# Designing an antibody Fv against an AsnC/Lrp domain protein

The target was a transcription regulator AsnC/Lrp ligand binding domain-containing protein from Thermococci, possibly a single domain of it.

Target sequence: MPLGIYILKTVPGKEKEVQKKLLEEFEFDEAYVVTGQFDIIAKIFVPLTRRGFEELKERIAELEGVKEVKYLEAIV

Starting Fv, with heavy (HC) and light (LC) chains each numbered sequentially: VH: QVQLVQSGAEVKKPGASVKVSCKASGYISTNYRMHWVRQAPGQGLEWMGETFQLIDSITYNEKFKGKATMTRDTSTSTAYMELSSLRSEDTAVYYCTIHERGPDSAFYWGQGTLVTVSS VL: DIVMTQTPLSLSVTPGQPASISCRSSQSVLYYFPISLLEWYLQKPGQSPKLLIYKLINRYSGVPDRFSGSGSGTGFTLKISRVEAEDVGVYYCFQKFKGRGTFGGGTKLEIK

Predicted complex (target, then binder):
């Protein structure tokens, strides 16, 4: 099943709220608040094309508290 | 290898409360959701709500807000669902079910707990 | 909340023949998510429900490949290519929307 990996930067203090939305409203399989250059790493296994994962990225970018989202395509 | 074992059948009078337990045995990751589902005699499945400990989230079906209370004791790997102010319409089998998320998704169902509410 | 409507209410099938069960949601979830994460469950007589299909099309571990799921928008279908006696029971669809789940009303499958 195709895997989508997303990394997010959030508004400071909104990390847990965004994590909750990813897990509950977007049904992500995993979402973790992390340290480093980004604030959240999230994974979803769903039967989407690359275009579908790009559309999902755009929906995530619309969430309150999200400053930036990148879609990382798994190559292995 | 994971089993959900629920507490035994209960007979209650109208107006009483009941607390159904659901204990996980075996190894479970920390990334799981628990649902509670009821089934009245001869009827379909009805979703009652979900708990998700990782994000400290509880979501109730609107029908059961104020009626059901879902809690968890992580030290014993046991979840609870309590119904208050029981009525005859609450007679049903109550299930707990876990959806474990991660690289290998896994779904587990309890055996069900019959709660009978009668005068 | 979403209402999930299943048809038919019951189905009687000769062994070896195909069966098709439909589920329709009162609202599309595609505005919030680019695909429906629909699940299908079978409850055999006297048993707890068991998962057949998750995330619209994926068979759960141990589910025979004669079961397949499909659909989009508000309409979803579970197909059984060749019904066997062990397939008897009640089938339910299930969908979450904004963290809230809803089961369909159920479809009873019997052997003719």
């Amino acid at each position: 099943m195709p895997l989508g990996i997303y990394i997010l930067k959030t508004v400071p203090g909104k990390e847990k709220e965004v994590q909750k939305k990813l897990l509950e409203e977007f049904e992500f399989d995993e979402a973790y608040v992390v340290t480093g250059q980004f604030d959240i790493i999230a994974k979803i296994f769903v039967p989407l094309t690359r275009r579908g994962f790009e559309e999902l990225k755009e929906r995530i970018a619309e969430l309150e508290g999200v400053k930036e989202v990148k879609y990382l395509e798994a190559i292995v | 290898q994971v089993q959900l074992v629920q507490s035994g059948a209960e007979v209650k009078k109208p107006g009483a409360s009941v607390k159904v337990s659901c204990k996980a045995s075996g190894y479970i990751s920390t990334n799981y959701r628990m649902h509670w589902v009821r089934q009245a005699p001869g009827q379909g499945l009805e979703w009652m709500g979900e708990t998700f400990q990782l994000i400290d989230s509880i979501t109730y079906n609107e029908k059961f807000k104020g009626k059901a209370t879902m809690t968890r004791d992580t030290s014993t790997s046991t979840a609870y669902m309590e119904l208050s102010s029981l009525r005859s319409e609450d007679t049903a089998v109550y299930y707990c079910t876990i959806h474990e998320r991660g690289p290998d998704s896994a779904f587990y169902w309890g055996q069900g707990t019959l709660v009978t509410v009668s005068s | 909340d979403i209402v999930m409507t299943q048809t038919p209410l019951s189905l009687s099938v000769t062994p070896g023949q195909p069966a098709s069960i439909s589920c329709r949601s009162s609202q599309s979830v595609l505005y919030y998510f680019p695909i429906s994460l629909l699940e299908w469950y079978l409850q055999k007589p006297g048993q707890s429900p068991k998962l057949l299909i998750y995330k619209l099309i994926n068979r759960y571990s141990g589910v025979p490949d004669r079961f397949s799921g499909s659909g989009s928008g508000t309409g979803f279908t579970l197909k059984i290519s060749r019904v066997e006696a062990e397939d008897v029971g009640v089938y339910y669809c299930f969908q979450k929307f904004k963290g809230r789940g809803t089961f369909g009303g159920g479809t009873k499958l019997e052997i003719k």

Every structure and outcome here is a computed prediction, with no binding measurement behind it.

1. The first variant was HC R33M+S105H with LC K55W+G99E. HC R33 had hydrogen-bonded to the backbone of target L23, while LC K55 had touched target M1, paired with D29 and bonded to the F45 backbone. HC S105 and LC G99 had only grazed the target. The combination was predicted to be severely damaging, and the starting design stayed as the parent sequence. No reliable pose emerged, though losing two positive charges and adding a negative one plausibly suited this acidic surface poorly.

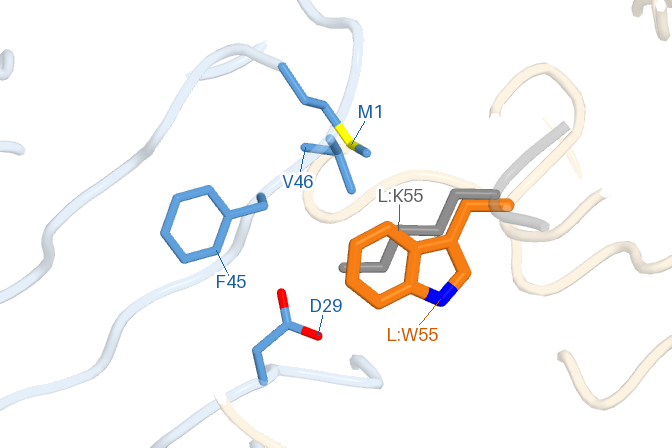
LC K55W overlaid on the parent's pose, with the old side chain gray, the new one orange, and target M1, D29, F45 and V46 blue. The close-ups each come from a single predicted structure, whose polar contacts are dashed; the text counts only contacts that most of the models share.

2. Next came HC F52Y+L54F+S57P with LC I35T. HC F52 had rested on target L23 and LC I35 on target P47 and L48, while HC L54 and S57 had made little contact. This was predicted to be damaging. HC Y52 added a bond to the target D29 backbone, HC F54 reached target Y32, and HC P57 met target K20 and E24. However, LC T35 and I57 were both off target P47, and that lost hydrophobic contact may have outweighed the gains.

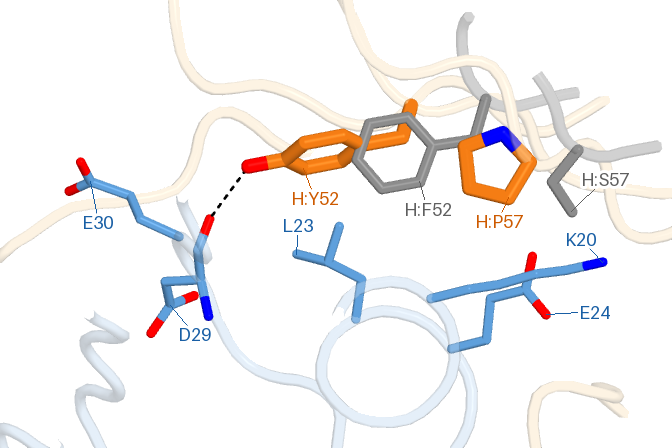
HC F52Y+S57P beside target K20, L23, E24 and D29.

3. HC F52Y returned alongside LC Y32G, changing the ring on target L23 and a tyrosine that had skimmed target F26 and R59. The pair was predicted to be tolerated, with no real change, and was not kept. HC Y52 stayed on target L23, and the LC G32 backbone bonded to target R59, suggesting that the LC Y32 side chain was dispensable.

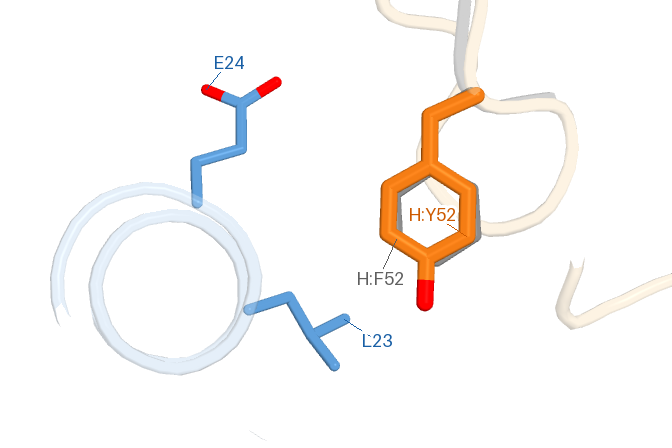
HC F52Y with target L23 and E24.

4. HC R101Y was combined with LC I35Y. The arginine had formed salt bridges with target E27 and D29 and bonded to the E27 and F28 backbone, while the isoleucine had covered target P47 and L48. Predicted to be highly damaging, the variant gave no trustworthy pose. Losing the arginine's charged network seemed the likeliest cause, although the bulkier LC Y35 could have contributed.

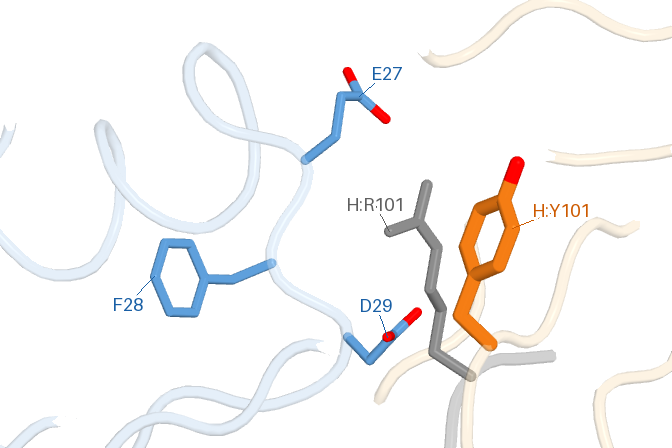
HC R101Y overlaid on the parent's pose near target E27, F28 and D29.

5. This variant carried HC F52W with LC Y31L+Y32R. HC F52 had contacted target L23, the LC Y31 backbone had bonded to target R59, and LC Y32 had been marginal. The swaps were predicted to be damaging. HC W52 kept target L23, and LC L31 lost its bond, but LC R32 gained one to target R59 plus a salt bridge to target E25. These contacts did not explain the decline.

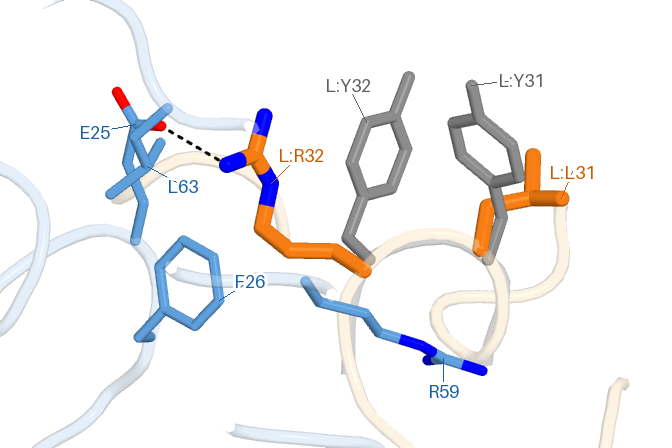
LC Y31L+Y32R with target E25, F26 and R59.

6. HC L54Q and LC Y31R replaced a leucine that had hardly reached target L23 and the tyrosine whose backbone had bonded to target R59. Together they were predicted to be advantageous, and the variant became the parent sequence. HC Q54 hydrogen-bonded to the target A31 backbone, while LC R31 preserved the existing bond. Glutamine's long, polar side chain offered the visible explanation, though extra positive charge near an acidic target may also have helped.

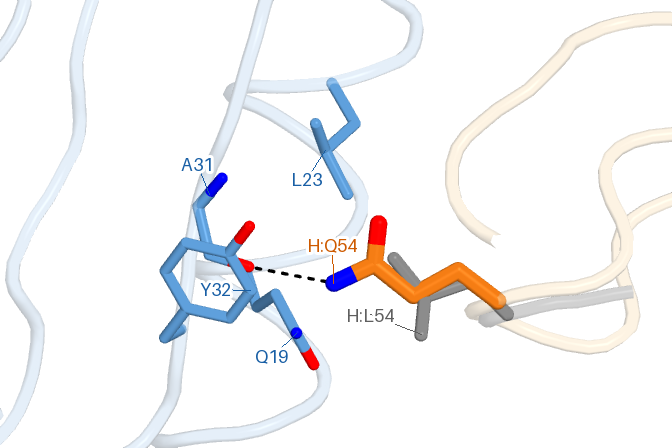
HC L54Q near target Q19, L23, A31 and Y32.

7. HC R33Y went in with LC L30K+K55H+G99T. HC R33 had bonded to the backbone of target L23 and F28, and the LC L30 backbone to target R59. LC K55 had engaged target M1, D29 and F45, and LC G99 had brushed target E24. The set was predicted to be severely damaging. LC H55 touched only target P47, LC K30 lost its bond, HC Y33 kept just target L23, and LC T99 met target E24. Histidine, shorter and mostly neutral, probably could not replace lysine's salt bridge.

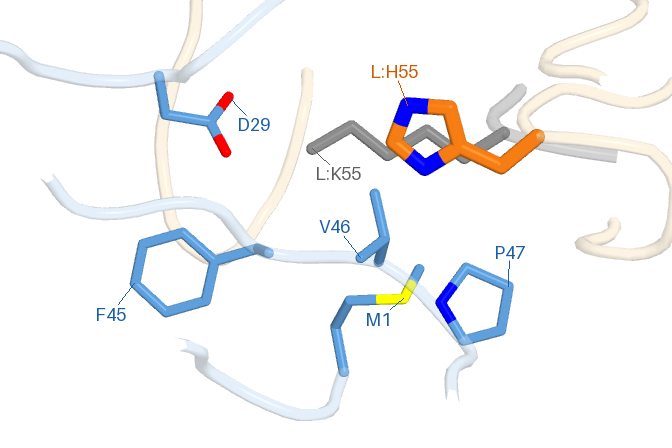
LC K55H with target M1, D29, F45 and P47.

8. The swaps here were HC F52R+P103E and LC Y32F+N58R. HC F52 had lain against target L23, HC P103 against target F45 and LC N58 against target M1, with LC Y32 scarcely involved. This variant was predicted to be advantageous and took over as the parent sequence. HC R52 bonded to the target L23 backbone, lay along L23 and E24, and formed a salt bridge with E27. The other three kept their contacts, so arginine's fit to the acidic patch was a plausible, unisolated cause.

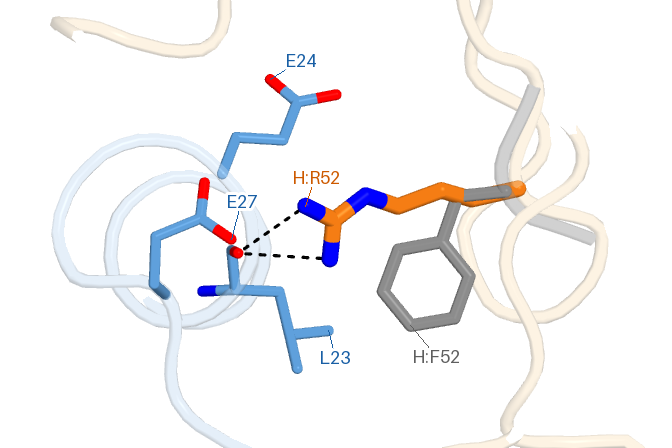
HC F52R beside target L23, E24 and E27.

9. HC Q54G with LC P34A shortened the glutamine bonded to target A31 and the proline nestled among target L48, E55 and L56. The change was predicted to be damaging. Neither new residue held a steady contact, and HC R52 came off target L23. Both replacements were probably too small to reach their partners.

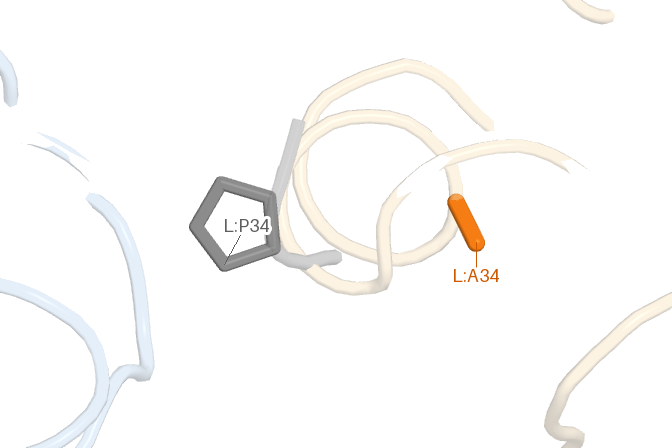
LC P34A, with the earlier binder overlaid on the new pose and no target residue near enough to draw.

10. HC R33I was joined by LC P34V+K98F. HC R33 had paired with target E27 and bonded to the F28 backbone, LC P34 had contacted target L48, E55 and L56, and LC K98 had grazed target E24. Predicted to be advantageous, all three swaps entered the parent sequence. LC V34 retained proline's partners, LC F98 lay against target E25, and HC I33 made no lasting contact. The aromatic contact may have helped, and HC R33 was perhaps redundant, since HC R101 and LC K96 also paired with target E27.

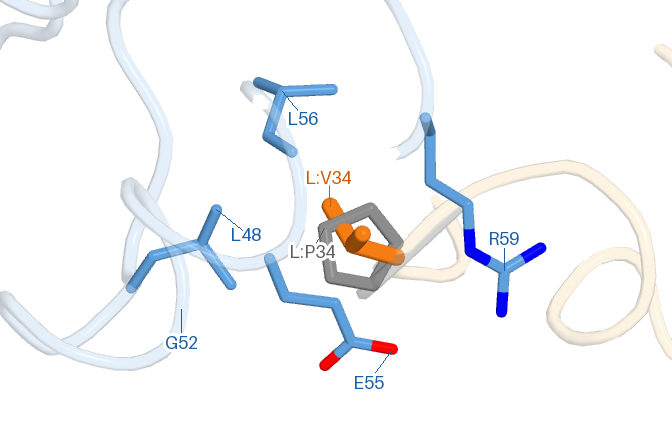
LC P34V among target L48, G52, E55 and L56.

11. HC I58T and LC V34G changed an isoleucine with no regular target contact and the valine against target L48, E55 and L56. The pair was predicted to be damaging. HC T58 remained out of contact, LC G34 lost its partners, and LC L37 left target V46. That pointed toward lost hydrophobic packing at LC 34, although an indirect HC effect remained possible.

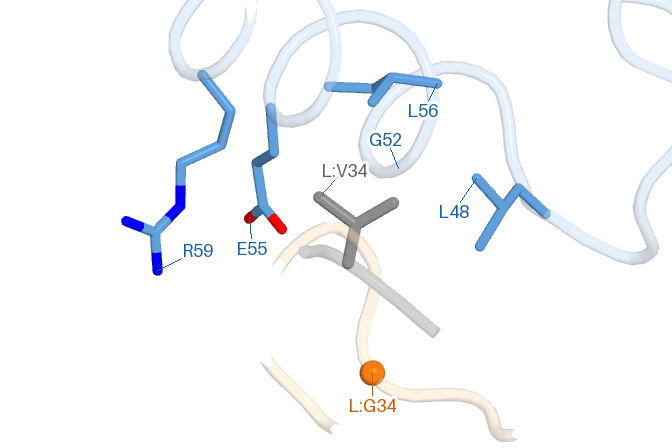
LC V34G with target L48, E55 and L56.

12. HC R52L came with LC F33V. The arginine had contacted target L23 and E24 and bonded to the L23 backbone, and the phenylalanine had touched target F26 and L56. The variant was predicted to be tolerated, about level with the parent sequence, which was retained. HC L52 still lay on target L23 and E24, while LC V33 kept target F26 and bonded through its backbone to R59. In this background, packing at HC 52 seemed sufficient without charge, unless new backbone bonds compensated.

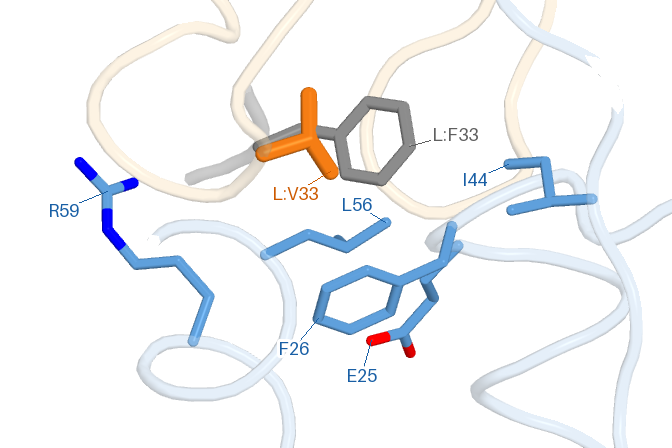
LC F33V near target F26, L56 and R59.

13. HC R52V+I55F+R101E altered three contact residues. HC R52 had covered target L23 and E24, HC I55 had spanned target Q19, K20, L23 and E24, and HC R101 had bridged target E27 and D29. The trio was predicted to be severely damaging, and no dependable pose was found. HC E101 would probably repel those target acids, though altered packing at the other two positions could have shared the blame.

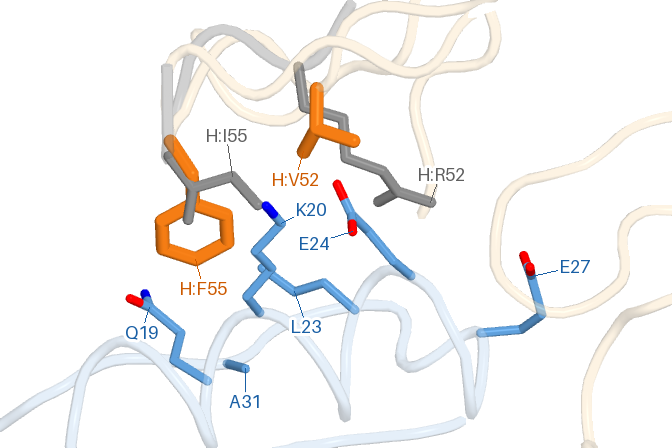
HC R52V+I55F overlaid on the parent's pose by target Q19, K20, L23 and E24.

14. LC V34I+L37F enlarged the valine on target L48, E55 and L56 and the leucine on target E27 and V46. These swaps were predicted to be damaging. LC F37 kept its partners, but LC I34 lost target L56, and the backbones of LC L30 and R31 let go of target R59. The extra bulk may have shifted this loop, CDR-L1, out of position.

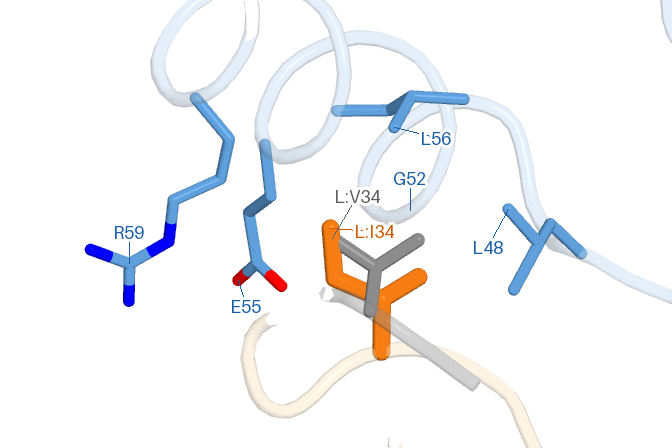
LC V34I with target L48, E55, L56 and R59.

15. HC Q54Y was paired with LC G99T. The glutamine had bonded to the target A31 backbone, and the glycine had shared a backbone-to-backbone bond with target E24. The result was predicted to be strongly damaging. Both bonds gave way to simple packing, HC Y54 on target L23 and LC T99 on target E24. Added surface apparently could not substitute for well-placed hydrogen bonds.

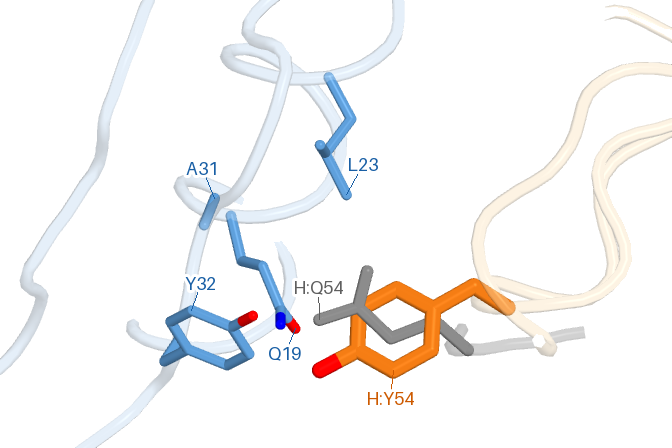
HC Q54Y near target Q19, L23, A31 and Y32.

16. HC Q54D with LC V34N+F98V replaced the glutamine bonded to target A31, the valine against target L48, E55 and L56, and the phenylalanine on target E25. This set was predicted to be heavily damaging. HC D54 and LC V98 only brushed the target, and LC N34 held no steady contact. Aspartate was probably too short and unsuitably charged, and asparagine too polar for the target's leucines.

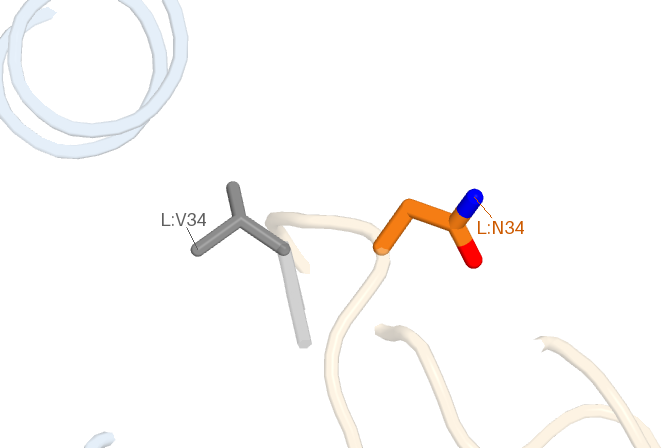
LC V34N, with the earlier binder overlaid on the new pose and no target residue within drawing range.

The best design was variant 10, predicted to bind far better than the start. It carried HC R33I+F52R+L54Q+P103E and LC Y31R+Y32F+P34V+N58R+K98F.

Final sequence: VH: QVQLVQSGAEVKKPGASVKVSCKASGYISTNYIMHWVRQAPGQGLEWMGETRQQIDSITYNEKFKGKATMTRDTSTSTAYMELSSLRSEDTAVYYCTIHERGEDSAFYWGQGTLVTVSS VL: DIVMTQTPLSLSVTPGQPASISCRSSQSVLRFFVISLLEWYLQKPGQSPKLLIYKLIRRYSGVPDRFSGSGSGTGFTLKISRVEAEDVGVYYCFQKFFGRGTFGGGTKLEIK

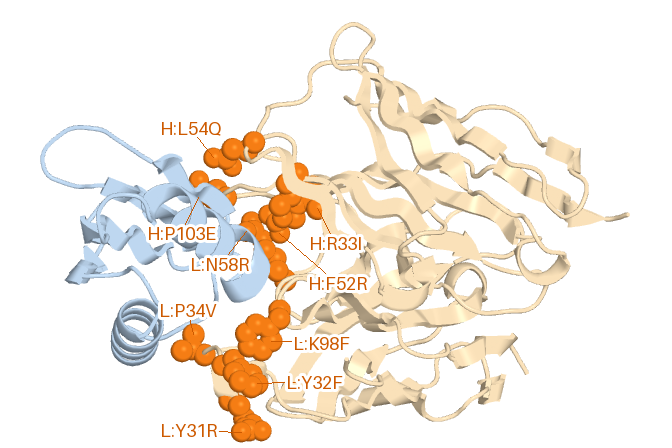
The final complex, with the target pale blue, the binder pale orange, and side chains changed from the start as orange spheres.

Because swaps always came in groups, the target's preferences at single positions remained inferences. At the acidic center, target E27 and D29, the predictions favored long, positive side chains at HC R101, LC K55 and LC K96, the last never varied. Every variant that replaced HC R101 or LC K55 was predicted to be severely damaging. Other positive charges looked more expendable, since HC R33 and HC R52 were each replaced without a net penalty in one combination.

Around that center, the predictions favored hydrogen bonds to the target backbone, from glutamine at HC 54 to target A31 and from glycine at LC 99 to target E24. They also favored snug packing: arginine or leucine at HC 52 and isoleucine at HC 55 on the target helix around L23, valine or proline at LC 34 against target L48 and L56, isoleucine at LC 35 on target P47 and L48, and possibly phenylalanine at LC 98 on target E25.

The changes to avoid, by these predictions, were removing or reversing the central charges, giving up the HC 54 glutamine, adding a side chain at LC 99, making LC 34 tiny or polar, and enlarging LC 34 and 37 together.